The starting design is a 124-residue nanobody modelled against a calponin-homology (CH) domain-containing protein from Amniota.

Target sequence: MNPEEQIVTWLISLGVLNSPKKIVDDPEGFLKTSLKDGTVLCKLINRLLPGSAEKYCLEPKNEADCISNIEEFLKGCALLKVEVFDPHDLYTGDQFFKVLSTLTAVNKATEGFTLCFAVM

Starting nanobody sequence: QVQLQESGGGLEQAGDSLRLSCAASGLTSSTYDMGWFRQAPGKEREFVAYIDTDGPYLYYTNSVKGRFTISRDNAKNTVYLQMNSLKPEDTAVYYCARDKQSILYFLRQNPQYWGQGTQVTVSS

Folding the sequences together gives this model.
């Protein structure tokens, strides 16, 4: 399973990303679209560190809302001491490999820890 | 050889405030994250609060949010826990701790350095 598919599976298992109804033939494209507004990432960091992104924009309307949500996620990454990306790397999708690198590092850093929160 | 010493514990009434201090001796305090834990009689030690090396990133257990504030003074190698609106359930020995690694080491209760503890007792 390639890194994109592993990230998709992980996010679905945590309940922060909905399982797609169809087979995903472009996992990277699916992630770019699903993560762009930052809401899934804020849900993720709240699962890993409860209360860390308590206020985020649930229905982002513009770039500023999306960037603000991504920034909330990155604050949680700083607590985990994981190397972060620039919010625009995700929003534009132009440097998406940096986003994948950060998400892979968060997964590794929280391995075993997320199992406790999955029960709750 | 880093040493951590807590102070400021005591007997308080419910609703009162108390400030704990934790002074560190050693050379590397500016590169360490800091946190507080507590252990009530017959209970496991639990995480209370965390502050990162530079102080902008904080994290609290849910039961103390809005009542407790962690802060640090790097010039004095000291971390503080301001405890407001104290409750009898806050009664415990409070320990400070330090680690270079991430908050996860604090949440797993495995920081590298621990203090001796200071007793806080809150009567109703």

Residues are numbered sequentially along each chain, without an antibody numbering scheme. All structures and binding effects come from computer models of the interface, and none is measured.

The nanobody sits on a largely hydrophobic patch edged by charged residues. From CDR2, Tyr50 rests on target Leu79, Tyr57 lies along target Lys75, Ala78 and Leu79, and Tyr59 covers target Leu49 and Pro50, hydrogen-bonding to the proline's backbone. From CDR3, Ser102 meets target Leu80 and Lys81, Ile103 meets target Leu79, and Leu104 contacts target Leu80, Thr110 and Phe113. Salt bridges join Asp33 in CDR1 to target Lys81, and framework Lys65 to target Glu54. Each round mutates the baseline, the best design up to that point.

## Round 1: positions 33 and 103

Consider glycine in place of Asp33, the partner of target Lys81, together with valine in place of Ile103, which rests on target Leu79. Relative to the baseline, predicted affinity is lowered. The variant has no reliable modelled placement and is set aside. Losing the salt bridge is a plausible cause, though this round alone cannot separate the mutations.

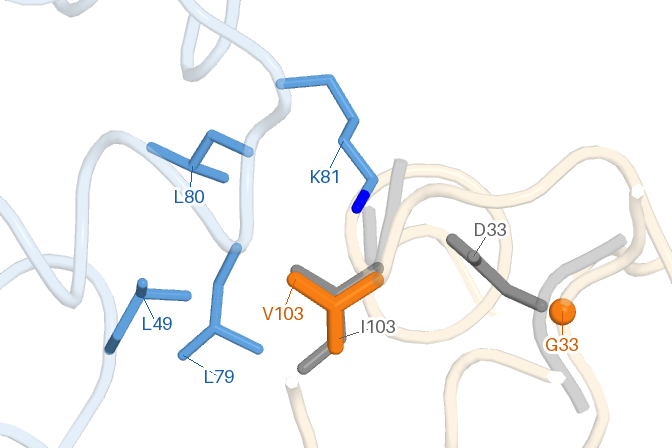
Valine in place of Ile103 and glycine in place of Asp33 near target Leu49, Leu79, Leu80 and Lys81, with old side chains gray, new ones orange and target residues blue. The close-ups each come from a single predicted structure, whose polar contacts are dashed; the description keeps to bonds found in a majority of the models.

## Round 2: position 103

Valine in place of Ile103, a contact of target Leu79, is checked alone in silico. It looks like an upgrade in predicted binding and becomes the baseline. Val103 lies against target Leu49, suggesting that a shorter branched side chain settles more easily among the target's leucines. The previous loss therefore points to glycine at position 33.

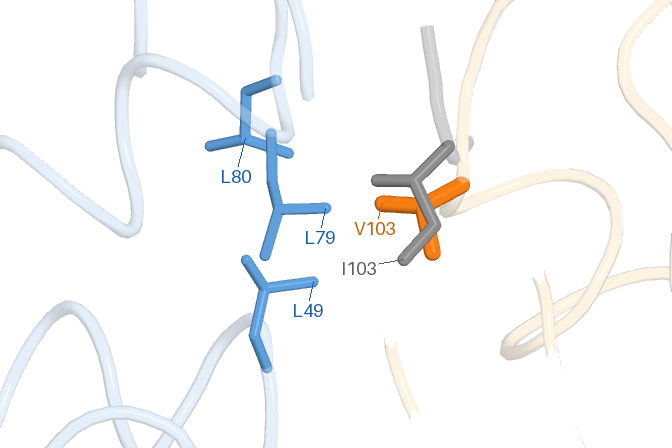
Valine in place of Ile103, with target Leu49, Leu79 and Leu80.

## Round 3: position 104

The mutation is phenylalanine in place of Leu104, which sits among target Leu80, Thr110 and Phe113. Predicted binding strength seems far lower than for the baseline. No dependable binding mode emerges, and leucine stays. Both residues are hydrophobic, so the likely difficulty is fitting a larger, rigid ring into this space.

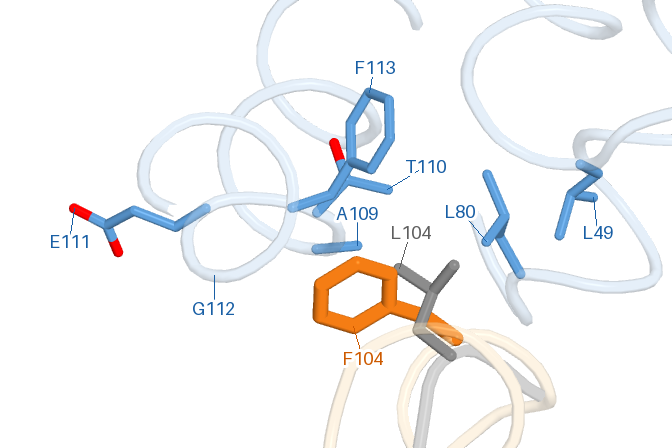
Phenylalanine in place of Leu104, with target residues including Leu80, Thr110 and Phe113.

## Round 4: positions 28 and 108

This variant has proline in place of Thr28, which makes no lasting target contact, and tyrosine in place of Arg108, which leans on target Phe113. Computed affinity increases relative to the baseline, and both mutations are carried forward. Tyr108 keeps the Phe113 contact, adds target Leu115 and hydrogen-bonds to the backbone of target Leu48, while Pro28 stays off the interface. An aromatic ring with a polar tip plausibly suits this surface better than a charge, but a contribution from proline cannot be excluded.

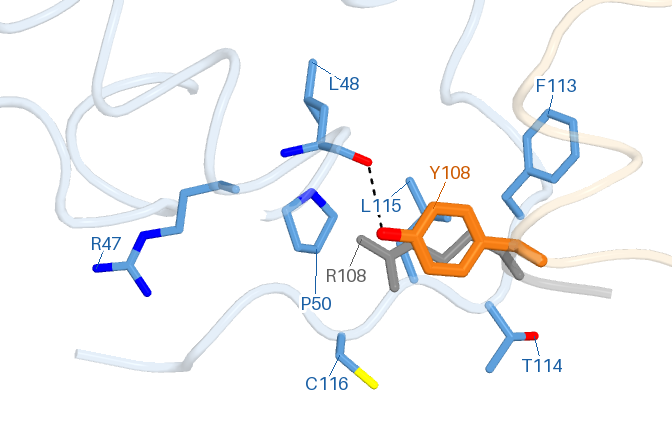
Tyrosine in place of Arg108, with target residues including Leu48, Phe113 and Leu115.

## Round 5: positions 50 and 58

Consider histidine in place of Tyr50, which rests on target Leu79, and threonine in place of Leu58, which only grazes it. Predicted affinity is raised, and the pair joins the baseline. Both new residues merely brush Leu79, but two contacts seen in the starting design return: Tyr57 with target Lys75, and the salt bridge from Lys65 to target Glu54. Smaller side chains may let CDR2 seat better, although neither mutation can be credited individually.

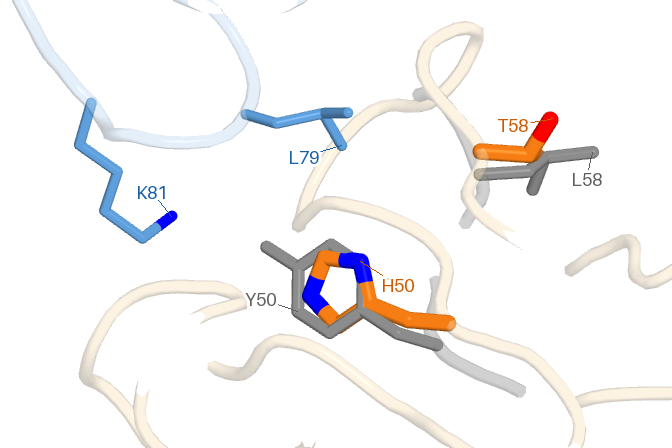
Histidine in place of Tyr50 and threonine in place of Leu58, with target Leu79 and Lys81.

## Round 6: positions 31 and 105

Aspartate in place of Thr31, which has no regular target partner, is checked in silico with histidine in place of Tyr105, which lies against target Phe113. The prediction looks like a wash, and the baseline stands. His105 preserves the Phe113 contact, perhaps because it too offers a flat ring, and Asp31 remains unengaged. Elsewhere, Tyr59 gains target Leu79 while Tyr57 loses target Lys75, changes that may offset each other.

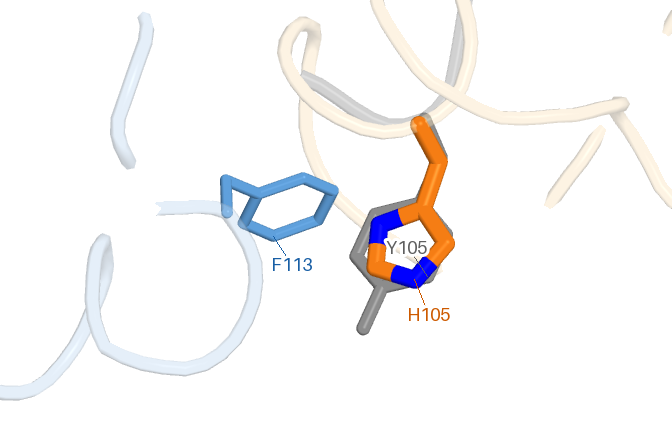
Histidine in place of Tyr105, with target Phe113.

## Round 7: positions 57 and 59

The mutations are tryptophan in place of Tyr57, which spans target Lys75, Ala78 and Leu79, and proline in place of Tyr59, which covers target Leu49, Pro50 and Ser52 and bonds to the Pro50 backbone. Modelled binding seems far weaker than for the baseline. The variant cannot be placed with confidence, and both tyrosines stay. Proline removes a broad contact surface and may distort the strand, while tryptophan may crowd the target helix; either could be responsible.

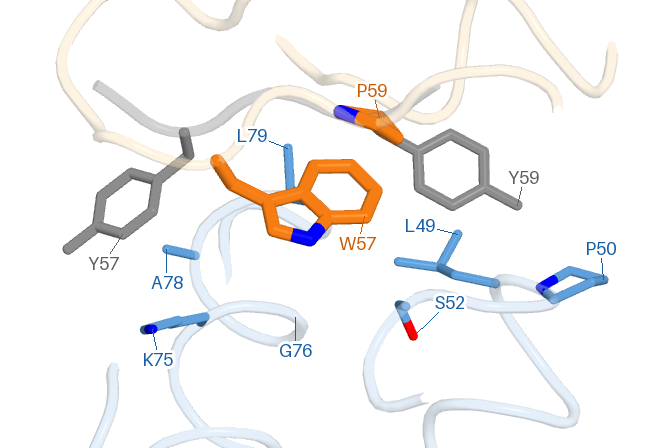
Tryptophan in place of Tyr57 and proline in place of Tyr59, laid onto the earlier design's pose near target Leu49, Pro50, Lys75, Ala78 and Leu79.

## Round 8: position 52

This variant carries arginine in place of Asp52, which has no consistent contact with the target. Predicted affinity decreases sharply relative to the baseline. The model finds no convincing arrangement, and aspartate is retained. Lost contacts cannot explain this. A long cationic side chain may be unwelcome near target Lys75, or aspartate may help hold CDR2 in shape.

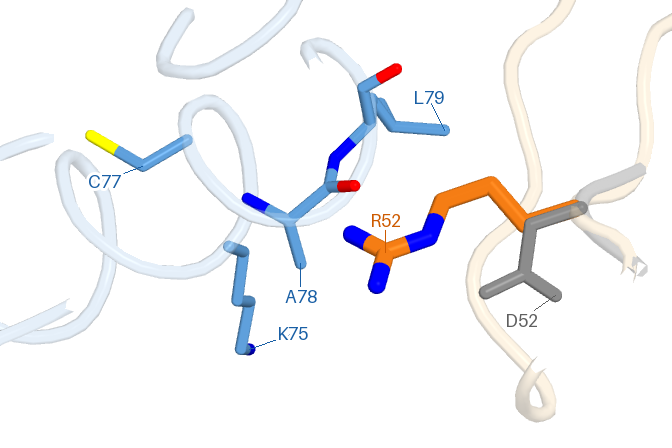
Arginine in place of Asp52, laid onto the earlier design's pose near target Lys75, Ala78 and Leu79.

## Round 9: position 107

Consider lysine in place of Leu107, which lightly touches target Leu48 and Leu49. Relative to the baseline, expected affinity is greatly lowered. The variant's position on the target is uncertain, and it is dropped. Even a light contact may sit in surroundings too hydrophobic for a charge, or the leucine may support the fold of CDR3.

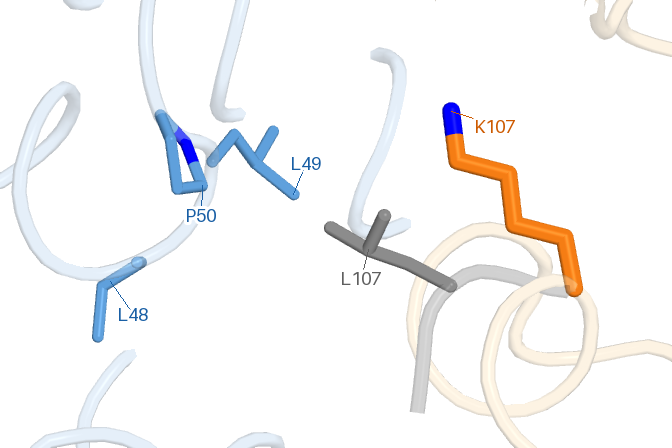
Lysine in place of Leu107, laid onto the earlier design's pose near target Leu48, Leu49 and Pro50.

## Round 10: position 107

Isoleucine in place of Leu107, the light contact of target Leu48 and Leu49, is checked in silico. Predicted binding looks essentially unchanged, so leucine remains. Ile107 skims only Leu49. Together with the lysine result, this suggests that hydrophobic character matters more here than exact branching.

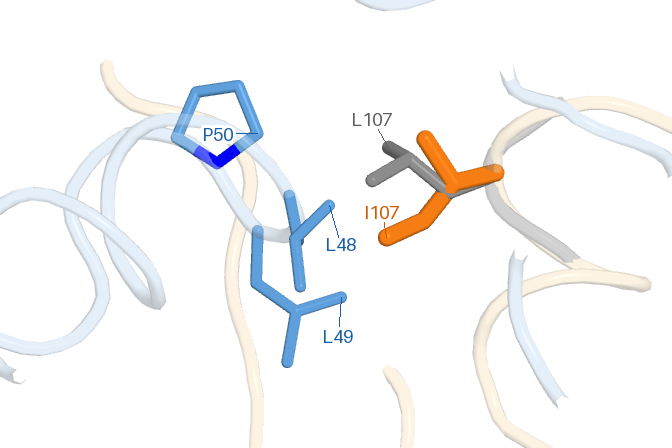
Isoleucine in place of Leu107, with target Leu48, Leu49 and Pro50.

## Round 11: positions 100 and 105

Glycine in place of Lys100, which grazes target Lys81, accompanies histidine in place of Tyr105, a contact of target Phe113. Computed binding strength seems lower than for the baseline, which is kept. His105 still meets Phe113, while Gly100 has no persistent target contact. These small differences do not readily explain the loss, though glycine might loosen CDR3.

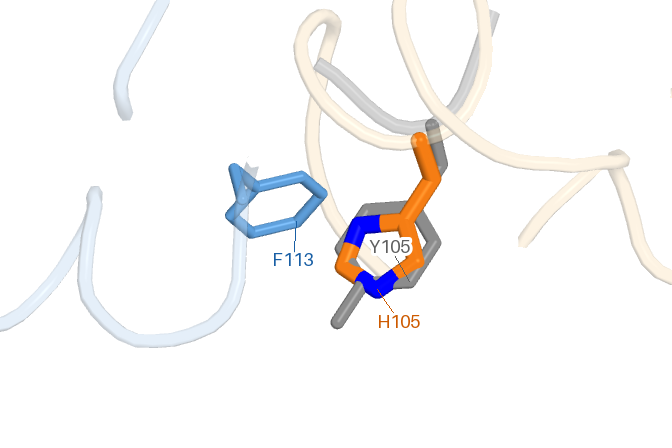
Histidine in place of Tyr105, beside target Phe113.

## Round 12: positions 34 and 100

This variant combines aspartate in place of Met34, which does not engage the target, with glycine in place of Lys100, a marginal neighbour of target Lys81. Predicted affinity roughly matches the baseline, and neither mutation is adopted. Neither new residue holds a target contact. Gly100 and His105 have now each appeared in a neutral pair, so their joint loss cannot be assigned to either alone. Position 34 usually faces the nanobody core, where a charge could carry a folding cost.

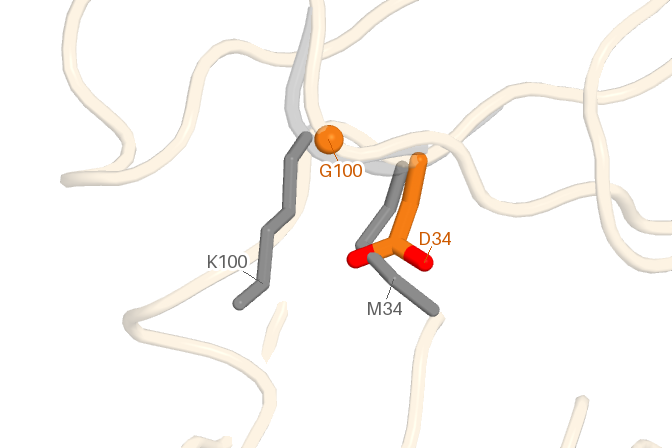
Glycine in place of Lys100 and aspartate in place of Met34, with no target residue close enough to be drawn.

## Round 13: positions 33 and 102

Consider leucine in place of Asp33, which pairs with target Lys81, and tyrosine in place of Ser102, which sits against target Leu80 and Lys81. Predicted affinity falls far below the baseline. No trustworthy complex is obtained, and both mutations are discarded. As in round 1, removing the aspartate accompanies a loss, consistent with a useful salt bridge, but tyrosine may also be too bulky for the serine's space.

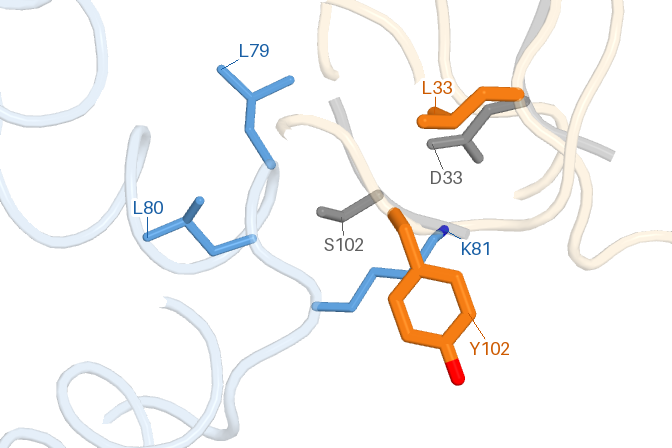
Tyrosine in place of Ser102 and leucine in place of Asp33, laid onto the earlier design's pose near target Leu79, Leu80 and Lys81.

## Round 14: positions 52 and 101

Arginine in place of Asp52, which lacks a stable target contact, is checked in silico with glutamate in place of Gln101, which brushes target Lys81. This looks like a large downgrade in predicted binding. The placement is unresolved, and the baseline stands. Arg52 alone gives a similar result in round 8, so it is probably sufficient to explain this one.

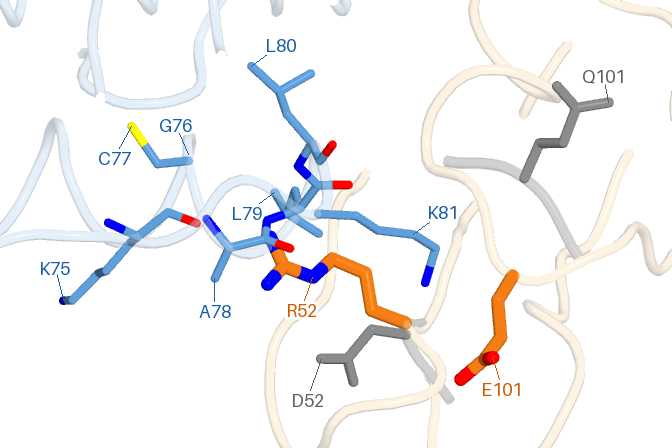
Arginine in place of Asp52 and glutamate in place of Gln101, laid onto the earlier design's pose near target Lys75, Ala78, Leu79 and Lys81.

## Round 15: positions 101 and 108

The mutations are phenylalanine in place of Gln101, at the fringe of target Lys81, and leucine in place of Tyr108, which now contacts target Phe113, Cys116 and Phe117 and bonds to the Leu48 backbone. Modelled binding strength seems far lower than for the baseline. The variant finds no secure placement and is not kept. Leucine lacks tyrosine's ring and hydroxyl, a likely cost, though the added bulk at position 101 may contribute.

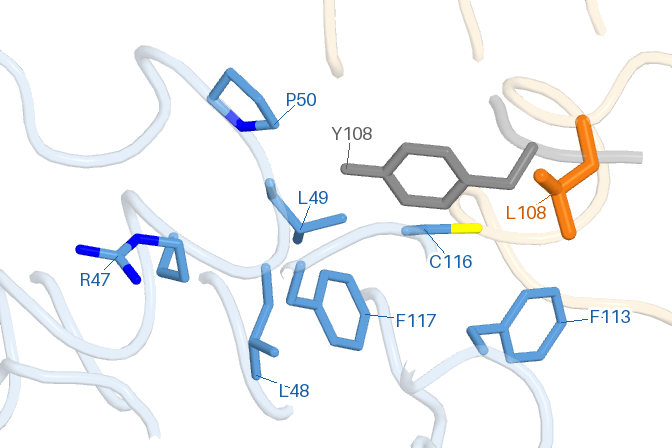
Leucine in place of Tyr108, laid onto the earlier design's pose near target Leu48, Phe113, Cys116 and Phe117.

## Round 16: positions 59 and 105

This variant has threonine in place of Tyr59, which covers target Leu49, Pro50 and Ser52, and lysine in place of Tyr105, which rests on target Phe113. Expected affinity decreases steeply relative to the baseline. With no credible binding mode, the variant is set aside. Threonine is probably too short to reproduce Tyr59's contacts and its hydrogen bond to Pro50, and lysine brings a charge beside Phe113. Their separate effects are unknown.

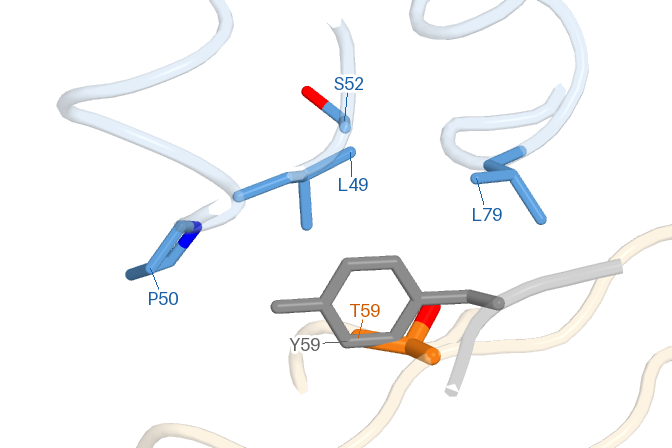
Threonine in place of Tyr59, with target Leu49, Pro50, Ser52 and Leu79.

## Round 17: position 101

Consider glutamate alone in place of Gln101, which brushes target Lys81. Predicted affinity is neither appreciably raised nor lowered, and glutamine stays. Glu101 also only grazes Lys81, so the opposite charges apparently form no productive pair. This supports Arg52 as the cause of the loss in round 14.

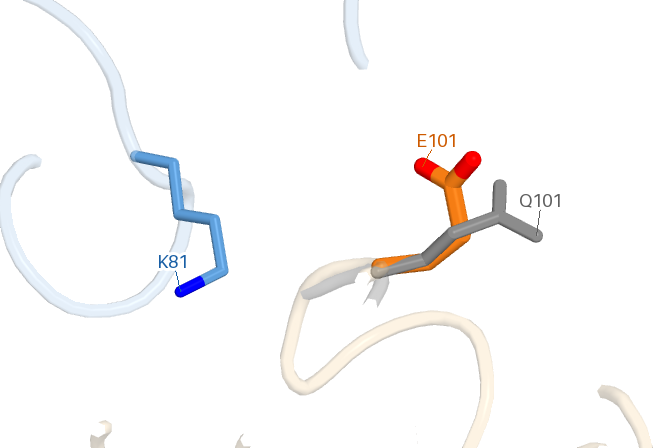
Glutamate in place of Gln101, with target Lys81.

## The resulting design

The best design is the baseline established in round 5, carrying Pro28, His50, Thr58, Val103 and Tyr108. It is predicted to bind far better than the start, and its interface is modelled with confidence.

Final nanobody sequence: QVQLQESGGGLEQAGDSLRLSCAASGLPSSTYDMGWFRQAPGKEREFVAHIDTDGPYTYYTNSVKGRFTISRDNAKNTVYLQMNSLKPEDTAVYYCARDKQSVLYFLYQNPQYWGQGTQVTVSS

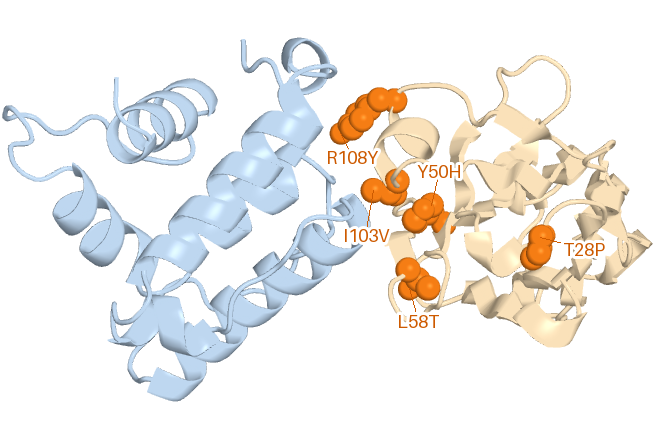
The whole final complex, with the target pale blue, the binder pale orange and the side chains that differ from the start as orange spheres.

The predictions favor close-fitting aliphatic residues at the centre of the site: Val103 against target Leu49 and Leu79, Leu104 among target Leu80, Thr110 and Phe113, and leucine or isoleucine at binder position 107. Aromatic residues surround them. Tyr57 lies along the target helix bearing Leu79, while Tyr59 and Tyr108 combine broad contact with hydrogen bonds to the backbones of target Pro50 and Leu48. Tyr105 and Tyr108, joined by Gln109, cover target Phe113.

At the edges, the favored design pairs Asp33 with target Lys81, keeps the small Ser102 beside that lysine, and uses Lys65 to reach target Glu54 and the Gly51 backbone. The clearest things to avoid in the binder are phenylalanine at 104, arginine at 52 and lysine at 107, each predicted to be very costly alone. Removing Asp33 or replacing the tyrosines at 57, 59 and 108 also looks unfavorable, although that evidence comes from paired mutations.